# Substitutions in a nanobody against a collagen alpha-1(XIV) chain-like domain

The nanobody covered a face of its target, a collagen alpha-1(XIV) chain-like protein from Euteleosteomorpha, made of strands and adjacent loops. Greasy side chains were exposed along the strands, interspersed with charged ones, while the loops were mostly polar. Every structure and outcome below was computed, and no effect has been tested at the bench.

Target sequence: MLSTEQIRWCLWAPLVLLALVSSFPSKAQGQVPAPRRLRFKVLSPSKLLASWKEPKGDFDSYLFLYNSIPGGQQREIIVSKSDTKVLITDYNPSKDYTVNVIAVSGSEQSRPLQGRHKG

Starting nanobody sequence: EVQLQASGGGLVQAGGSLRLSCAASGSISSSYSMAWYRQSPGKERELVAKSFGRVKLYADSVKGRFTISNDAAKNTVDLQMNSLKPEDTAVYYCNAGKRQYGPEAGPQDDVWGQGTQVTVSS

The predicted pose of the binder on its target:
């Protein structure tokens, strides 16, 4: 019965490959490439450095969002496309930080690159 | 100095709609990001929506239901709230945050408007 199993496998494999190729999304219209590889480094008791890698593709700038937990407010920082880091100068080592880095092009935005730093 | 005046709150049935408006007195330049926050009793103030140029950010709980819009020529920022739920009941505050530019981030002053009560029944 090997030929029956081989026939089903062969017929399914080509259909799956064609479906994946034909339904593989090209870079969606208006989708901004996301930043990559968010990292944190404590530089001092009051300073936390966040860094990332730039997106592969075109974009205009970044939005860097951070929030300290508990009790913090979200802060928004505009970052030039030529920069890939933000120094948080109001770091409190007893708090956790949630960071989102968003690449922006015109009115469109990337998926957020999300990270958390535990104090 | 910039002052903000929020209006448009009220009592509404679940499933209903309200439009909040925030009028600025004084010049709101492109160096500000306009936002709506809300605070329910016993909870901390939370971001609802923020407009930063043409980019708009929403809390997950309001995506698809609320829309922030702004008109720099009129110095207003509006929040259209559709499909309202009892959990949307809160005091809503308009905010103008002075934009920070990297690579350093730290504390900065915001301008807050007076709150406007939104109550969603049933």

In the starting model, CDR3 ran along the target strands, with backbone hydrogen bonds to target I78, L87 and T89. Binder A105 sat against target Y66 and I77. In CDR2, K50 formed a salt bridge with target E76, F52 covered target L63, E76 and I78, and R54, V55 and L57 reached target G106, S107, V104 and L65. CDR1 contributed S33, hydrogen-bonded to target E76. Each mutant was built on the running best, which at first was this design.

## 1. G97Q, P103T

Both substitutions lay in CDR3. G97 had no steady contact with the target, and P103 shared a backbone hydrogen bond with target L87. The G97Q, P103T variant's affinity for the target was predicted to have increased, and it became the running best. Q97 packed against target R75, while T103 kept the backbone bond and added contact with target D83. These extra polar contacts probably helped, though the two substitutions were not separated.

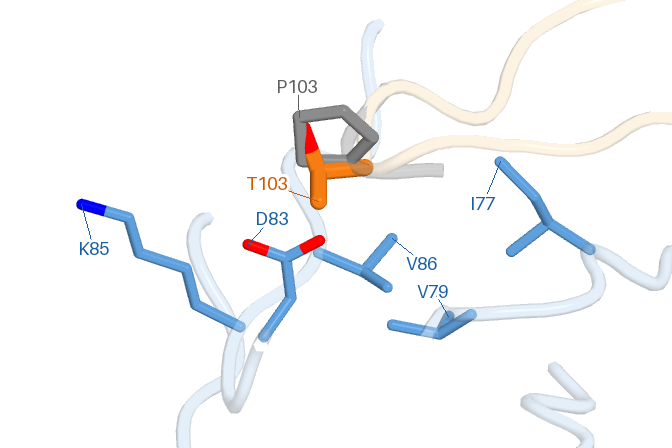
P103T, with the old side chain in gray, the new one in orange and target residues I77, V79, D83, K85 and V86 in blue. Each close-up shows one of several predicted models, with close polar atoms joined by dashes; only those that persist from model to model count as bonds in the text.

## 2. P107G

P107, late in CDR3, packed against target D90. Against the running best, P107G was predicted to tie on binding, so P107 was kept. G107 came only marginally near D90. The proline's contact therefore seemed to contribute little.

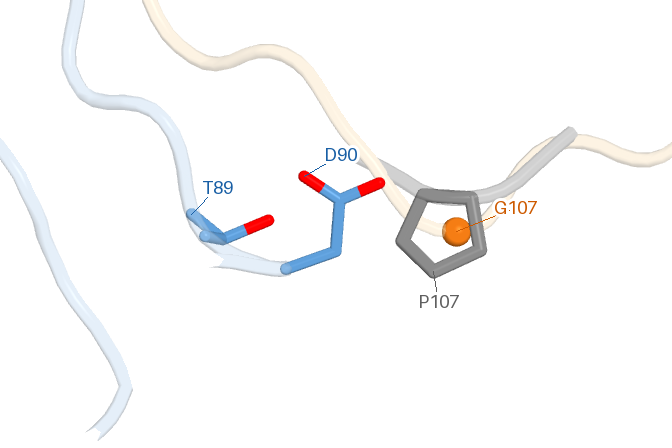
P107G beside target residues T89 and D90.

## 3. F52R

F52 in CDR2 lay over target L63, L65 and E76. The F52R variant showed reduced predicted binding to the target, and F52 was retained. R52 formed a salt bridge with E76 and touched L63 and I78, but contact with L65 was gone. The likely reason is that a charged side chain was a poor match for the greasy part of this patch, even with an acid nearby to pair with.

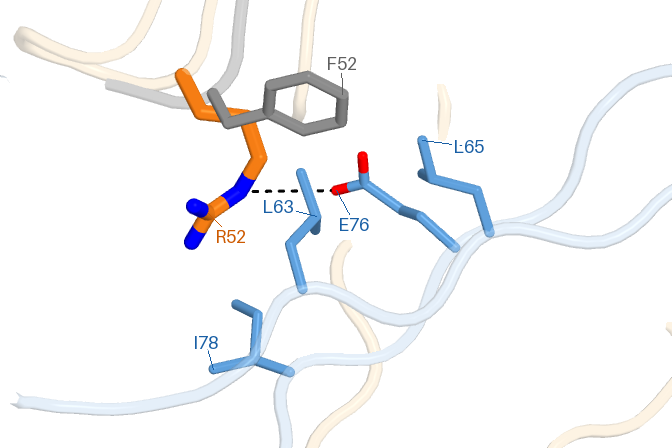
F52R with target residues L63, L65, E76 and I78.

## 4. S33E, Q97K, E104Y

This triple mutant changed S33, hydrogen-bonded to target E76; Q97, packed on target R75; and E104, packed on target L87. As a result of S33E, Q97K and E104Y, affinity was predicted to decrease sharply, and none was carried forward. E33 placed a negative charge close to E76, K97 made only slight contact with target Q73 and Q74, and Y104 still covered L87. Binder D110 also lost its salt bridge with R75. Repulsion between E33 and E76 may have contributed, but the three effects could not be separated.

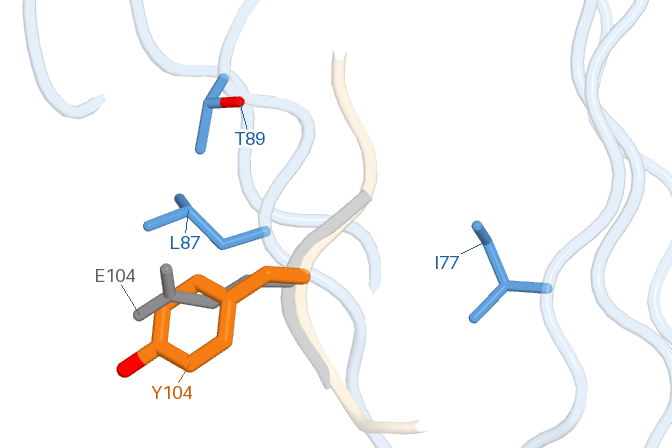
E104Y with target residues I77, L87 and T89.

## 5. T103W, A105D

T103 packed on target D83 and shared a backbone hydrogen bond with target L87. A105 sat against target Y66 and I77, with backbone bonds to L87 and T89. The T103W, A105D variant's affinity for the target was predicted to have decreased sharply, and the running best stood. W103 moved onto target V86 and L87 without the backbone bond, and D105 held no steady contact. An acid was probably unwelcome where A105 had faced greasy side chains, although the tryptophan may share the blame.

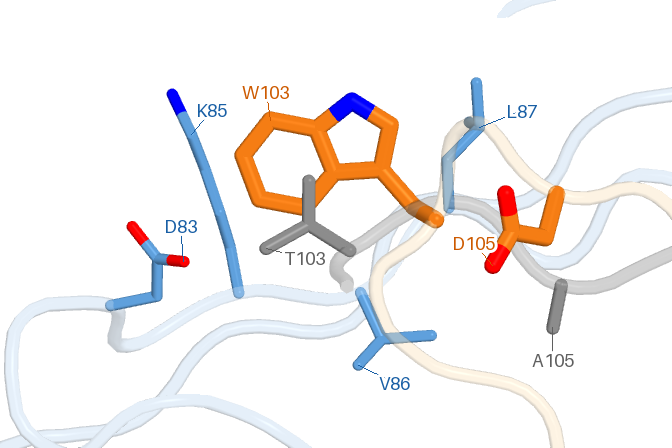
T103W and A105D, with the old binder laid onto the new pose, near target residues D83, K85, V86 and L87.

## 6. A105L

This mutant changed A105 alone, at the same contacts with target Y66, I77, L87 and T89. Against the running best, A105L was predicted to tie on binding, and A105 was kept. L105 covered Y66, I77 and also R75, and most of the backbone bonding survived. A larger greasy side chain was apparently tolerated here but brought no clear gain.

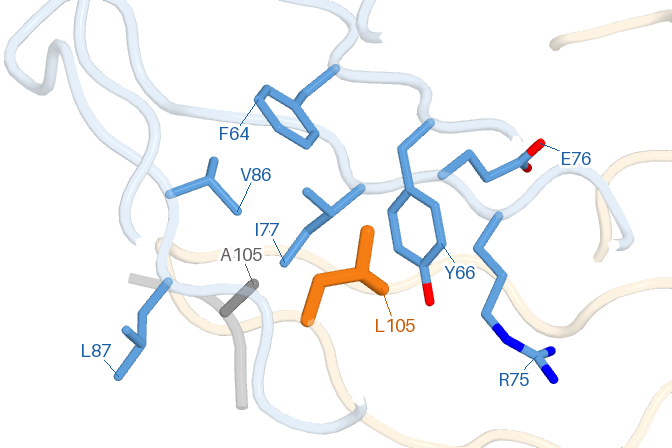
A105L with target residues F64, Y66, R75, E76, I77, V86 and L87.

## 7. Q100D

The side chain of Q100 hydrogen-bonded to the backbone of target E76 and packed on target I77, while its backbone paired with target I78. The Q100D variant showed reduced predicted binding to the target, and Q100 stayed. D100 kept the I77 and I78 contacts but lost the bond to E76. A negative charge beside the acidic E76 was probably unfavorable.

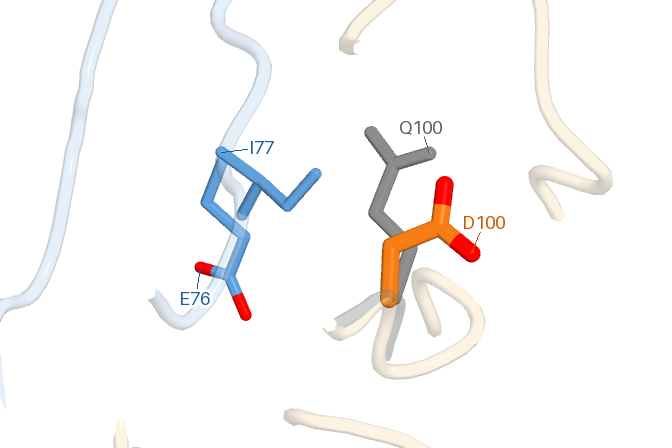
Q100D with target residues E76 and I77.

## 8. F52I

F52 again covered target L63, L65 and E76. As a result of F52I, affinity was predicted to increase, and I52 joined the running best. I52 held L63 and E76 but not L65, and binder K50 gained a hydrogen bond to the backbone of target Q74. A compact, uncharged side chain seemed to suit this patch, though the contacts alone do not show why it surpassed phenylalanine.

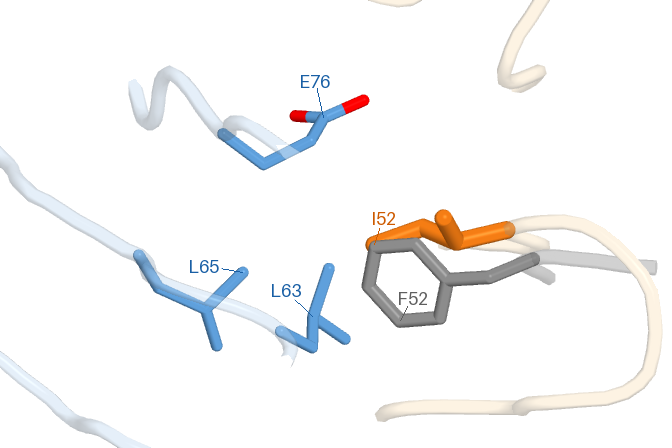
F52I with target residues L63, L65 and E76.

## 9. K56F, Y101M

K56 in CDR2 was only loosely near target Q109, and Y101 in CDR3 packed on target I78. The K56F, Y101M variant's affinity for the target was predicted to have decreased, and both original residues were kept. F56 found no steady partner, while M101 still covered I78. With so little change at the interface, the contacts do not explain the loss.

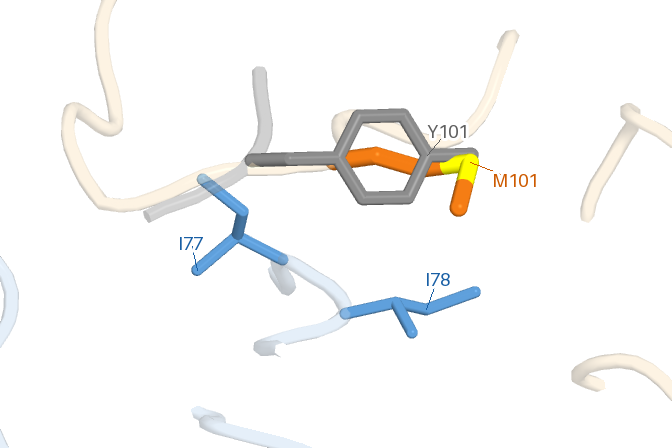
Y101M with target residues I77 and I78.

## 10. Y101V, T103P, D110G

Y101 packed on target I78, T103 touched target D83 and bonded to L87 through its backbone, and D110 formed a hydrogen bond to target Q73 and a salt bridge with target R75. Against the running best, Y101V, T103P and D110G were together predicted to lose heavily on binding, and none was kept. V101 made only faint contact with I77 and I78, P103 kept just the backbone bond, and G110 touched nothing steadily. Losing the charge pairing with R75 may have mattered, but the substitutions were not tested apart.

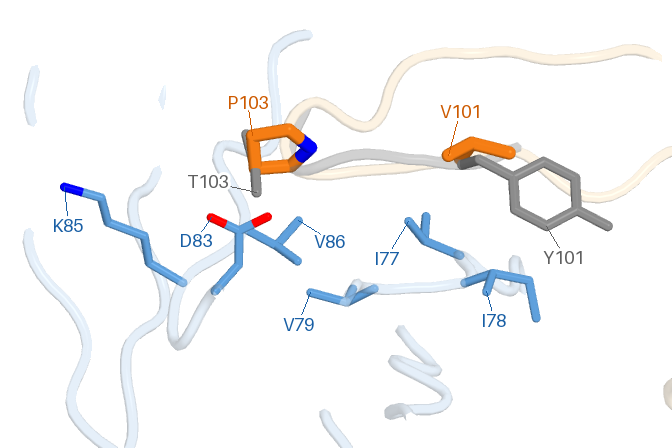
T103P and Y101V with target residues I77, I78, V79, D83, K85 and V86.

## 11. G102V, P107A

G102 paired with target I78 through its backbone, and P107 packed on target D90. The G102V, P107A variant showed strongly reduced predicted binding to the target, so the running best was unchanged. V102 kept the backbone bond and touched target I77, while A107 was only faintly near T89. Elsewhere, K50 and Q97 lost their hydrogen bonds to the backbone of target Q74. Added bulk at G102 may have disturbed the neighboring contacts, though P107A changed at the same time.

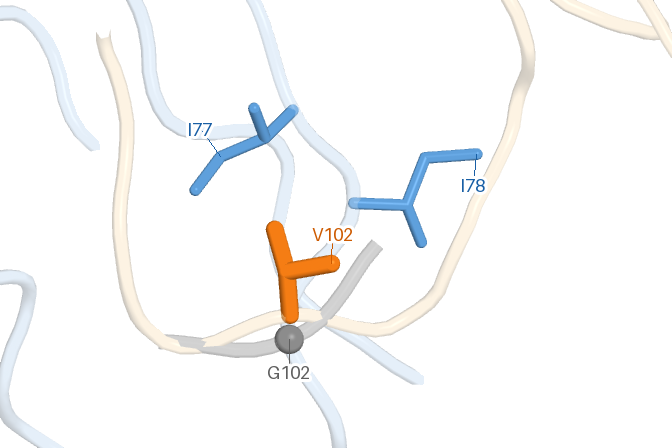
G102V with target residues I77 and I78.

## 12. R54Q, Y101I

R54 in CDR2 packed on target G106 and S107, and Y101 packed on target I78. As a result of R54Q and Y101I, affinity was predicted to hold, and neither was carried forward. Q54 stayed on G106 and S107 and added a hydrogen bond to the backbone of S107, while I101 still covered I78. Both replacements kept the original contacts, which probably explains the tie.

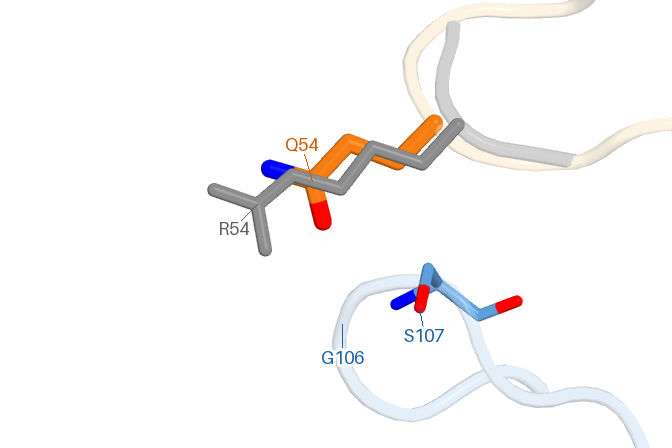
R54Q with target residues G106 and S107.

## 13. Q97I, Q100R, D109P

Q97 hydrogen-bonded to the backbone of target Q74. Q100 bonded to the backbone of target E76, packed on I77 and paired with I78, whereas D109 had no steady contact. The Q97I, Q100R, D109P variant's affinity for the target was predicted to have increased, and all three substitutions entered the running best. R100 kept the earlier contacts and added a hydrogen bond to target Y66. I97 was only loosely near E76, and P109 remained without a steady partner. A positive side chain near acidic E76 was a plausible benefit, but the gain belonged to the set.

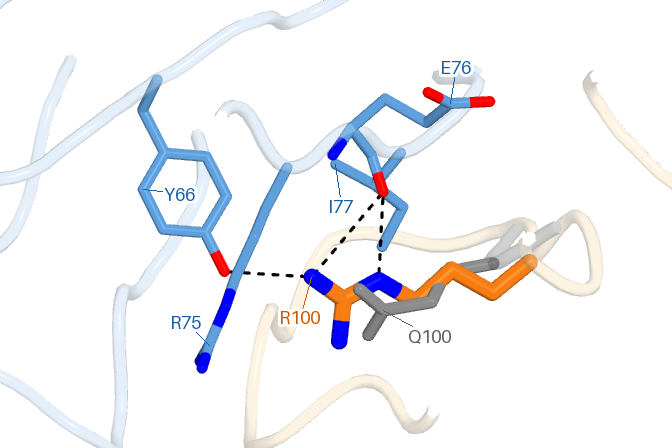
Q100R with target residues Y66, R75, E76 and I77.

## 14. I52Q, I97L, D110G

I52 packed on target L63 and E76, I97 lay loosely near E76, and D110 was only faintly near target Q73. Against the running best, I52Q, I97L and D110G were together predicted to lose heavily on binding, and all were dropped. Q52 and L97 made only slight contacts, and G110 made none that was steady. Binder V55 also came away from target V104. A polar side chain at position 52 was probably a poor partner for L63, though this mutant did not isolate it.

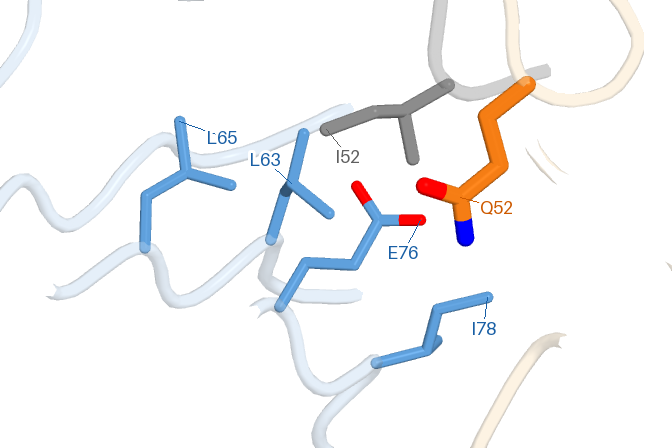
I52Q with target residues L63, L65, E76 and I78.

## 15. K50Y, R54T, Y101V

K50 formed a salt bridge with target E76 and a hydrogen bond to target Q74, R54 packed on target S107, and Y101 covered target I78. The K50Y, R54T, Y101V variant showed reduced predicted binding to the target, and the running best was retained. Y50 bonded to E76 and packed on L65 and Q74, T54 bonded to S107 and Q109, and V101 stayed on I78. Replacing the charge pairing at E76 with a neutral contact may have cost affinity, but the combination leaves this uncertain.

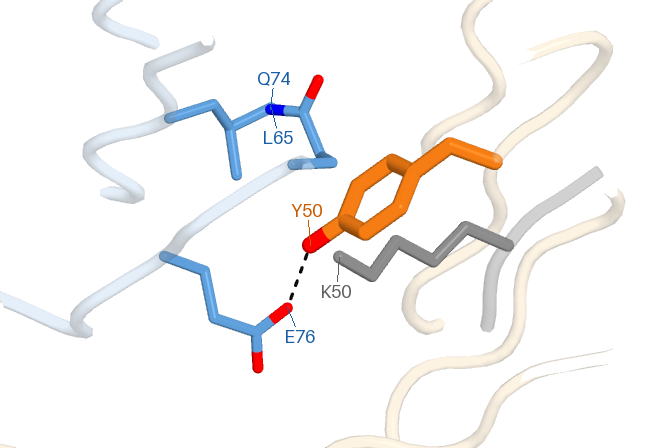
K50Y with target residues L65, Q74 and E76.

## 16. R99Y, G102I

R99 packed on target I78, and G102 paired with the same residue through its backbone. As a result of R99Y and G102I, affinity was predicted to decrease sharply, and neither was kept. The model gave no reliable placement for Y99 or I102, so no contact-based reason could be offered.

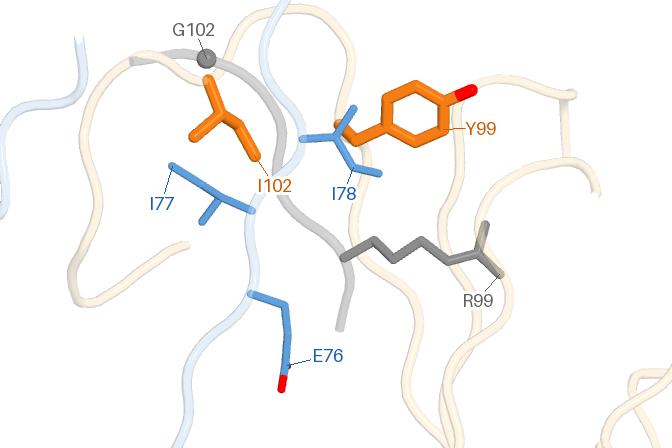
G102I and R99Y with target residues E76, I77 and I78.

## 17. R99G, T103R, E104L

R99 packed on target I78, T103 touched target D83 and paired with L87, and E104 lay loosely near target I77, L87 and T89. The R99G, T103R, E104L variant's affinity for the target was predicted to have decreased sharply, and the running best stood. R103 gained a salt bridge with D83 and L104 covered L87, but G99 touched nothing steadily and R100 lost its hydrogen bonds to Y66 and E76. Those losses probably outweighed the new contacts, though no single substitution could be blamed.

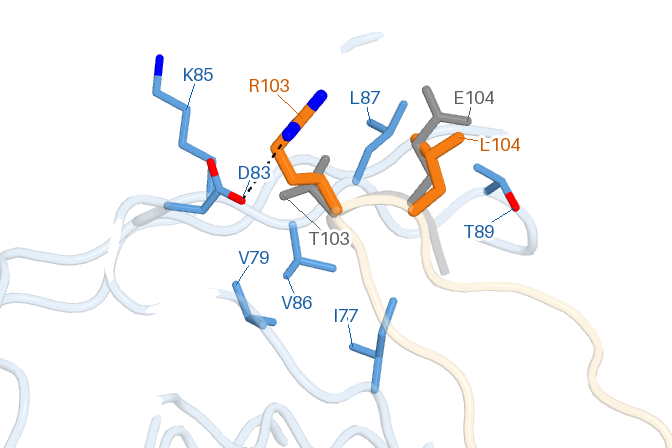
T103R and E104L with target residues I77, V79, D83, K85, V86, L87 and T89.

## 18. Y101R, E104H

Y101 packed on target I78, and E104 remained loosely near target I77, L87 and T89. Against the running best, Y101R and E104H were together predicted to tie on binding, and neither was adopted. R101 still covered I78, H104 packed on L87, and D110 regained a salt bridge with target R75. Keeping the I78 contact probably helped to preserve affinity.

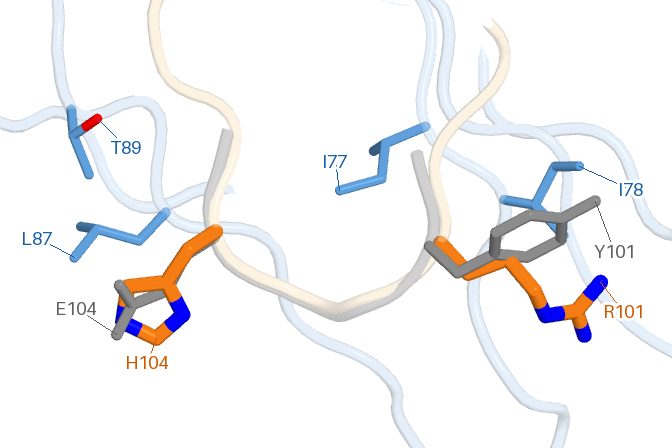
E104H and Y101R with target residues I77, I78, L87 and T89.

## Final design

The overall best was the mutant from section 13, carrying F52I, G97I, Q100R, P103T and D109P relative to the start. Its predicted affinity was far better than that of the starting nanobody.

Final nanobody sequence: EVQLQASGGGLVQAGGSLRLSCAASGSISSSYSMAWYRQSPGKERELVAKSIGRVKLYADSVKGRFTISNDAAKNTVDLQMNSLKPEDTAVYYCNAIKRRYGTEAGPQPDVWGQGTQVTVSS

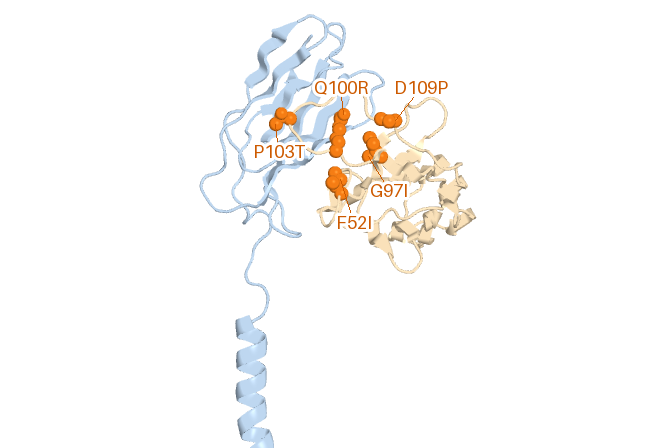
The whole final complex, with the target in pale blue, the binder in pale orange and the side chains that differ from the start as orange spheres.

## What this target wants from a binder

The predictions favored a CDR3 that kept its backbone pairing with target I78, L87 and T89, supported by a few well-matched side chains. At position 52, a compact greasy residue was favored beside target L63; arginine alone was worse, and glutamine appeared in a much weaker combination. Around target E76, positive or neutral polar groups were favored. K50 paired with its charge, Q100D alone was worse, and Q100R belonged to an improved set. S33E fell in a much weaker one, so added acids near E76 are best avoided.

Position 105 accepted alanine or leucine against target Y66, while aspartate appeared only in a poor combination. Threonine at 103 was the best option seen, with its advantage shared with G97Q. Glycine at 102 seemed worth keeping, since valine and isoleucine both came with large predicted losses, each alongside another substitution. R99 was likewise lost only in poor combinations.

Other positions appeared more forgiving. Y101 could become isoleucine or arginine in mutants that tied, provided target I78 stayed covered, although methionine and valine occurred in weaker ones. R54Q was tolerated in a pair, and P107G was tolerated alone. D110G occurred twice, both times in much weaker combinations, so keeping the acid near target R75 is the cautious choice.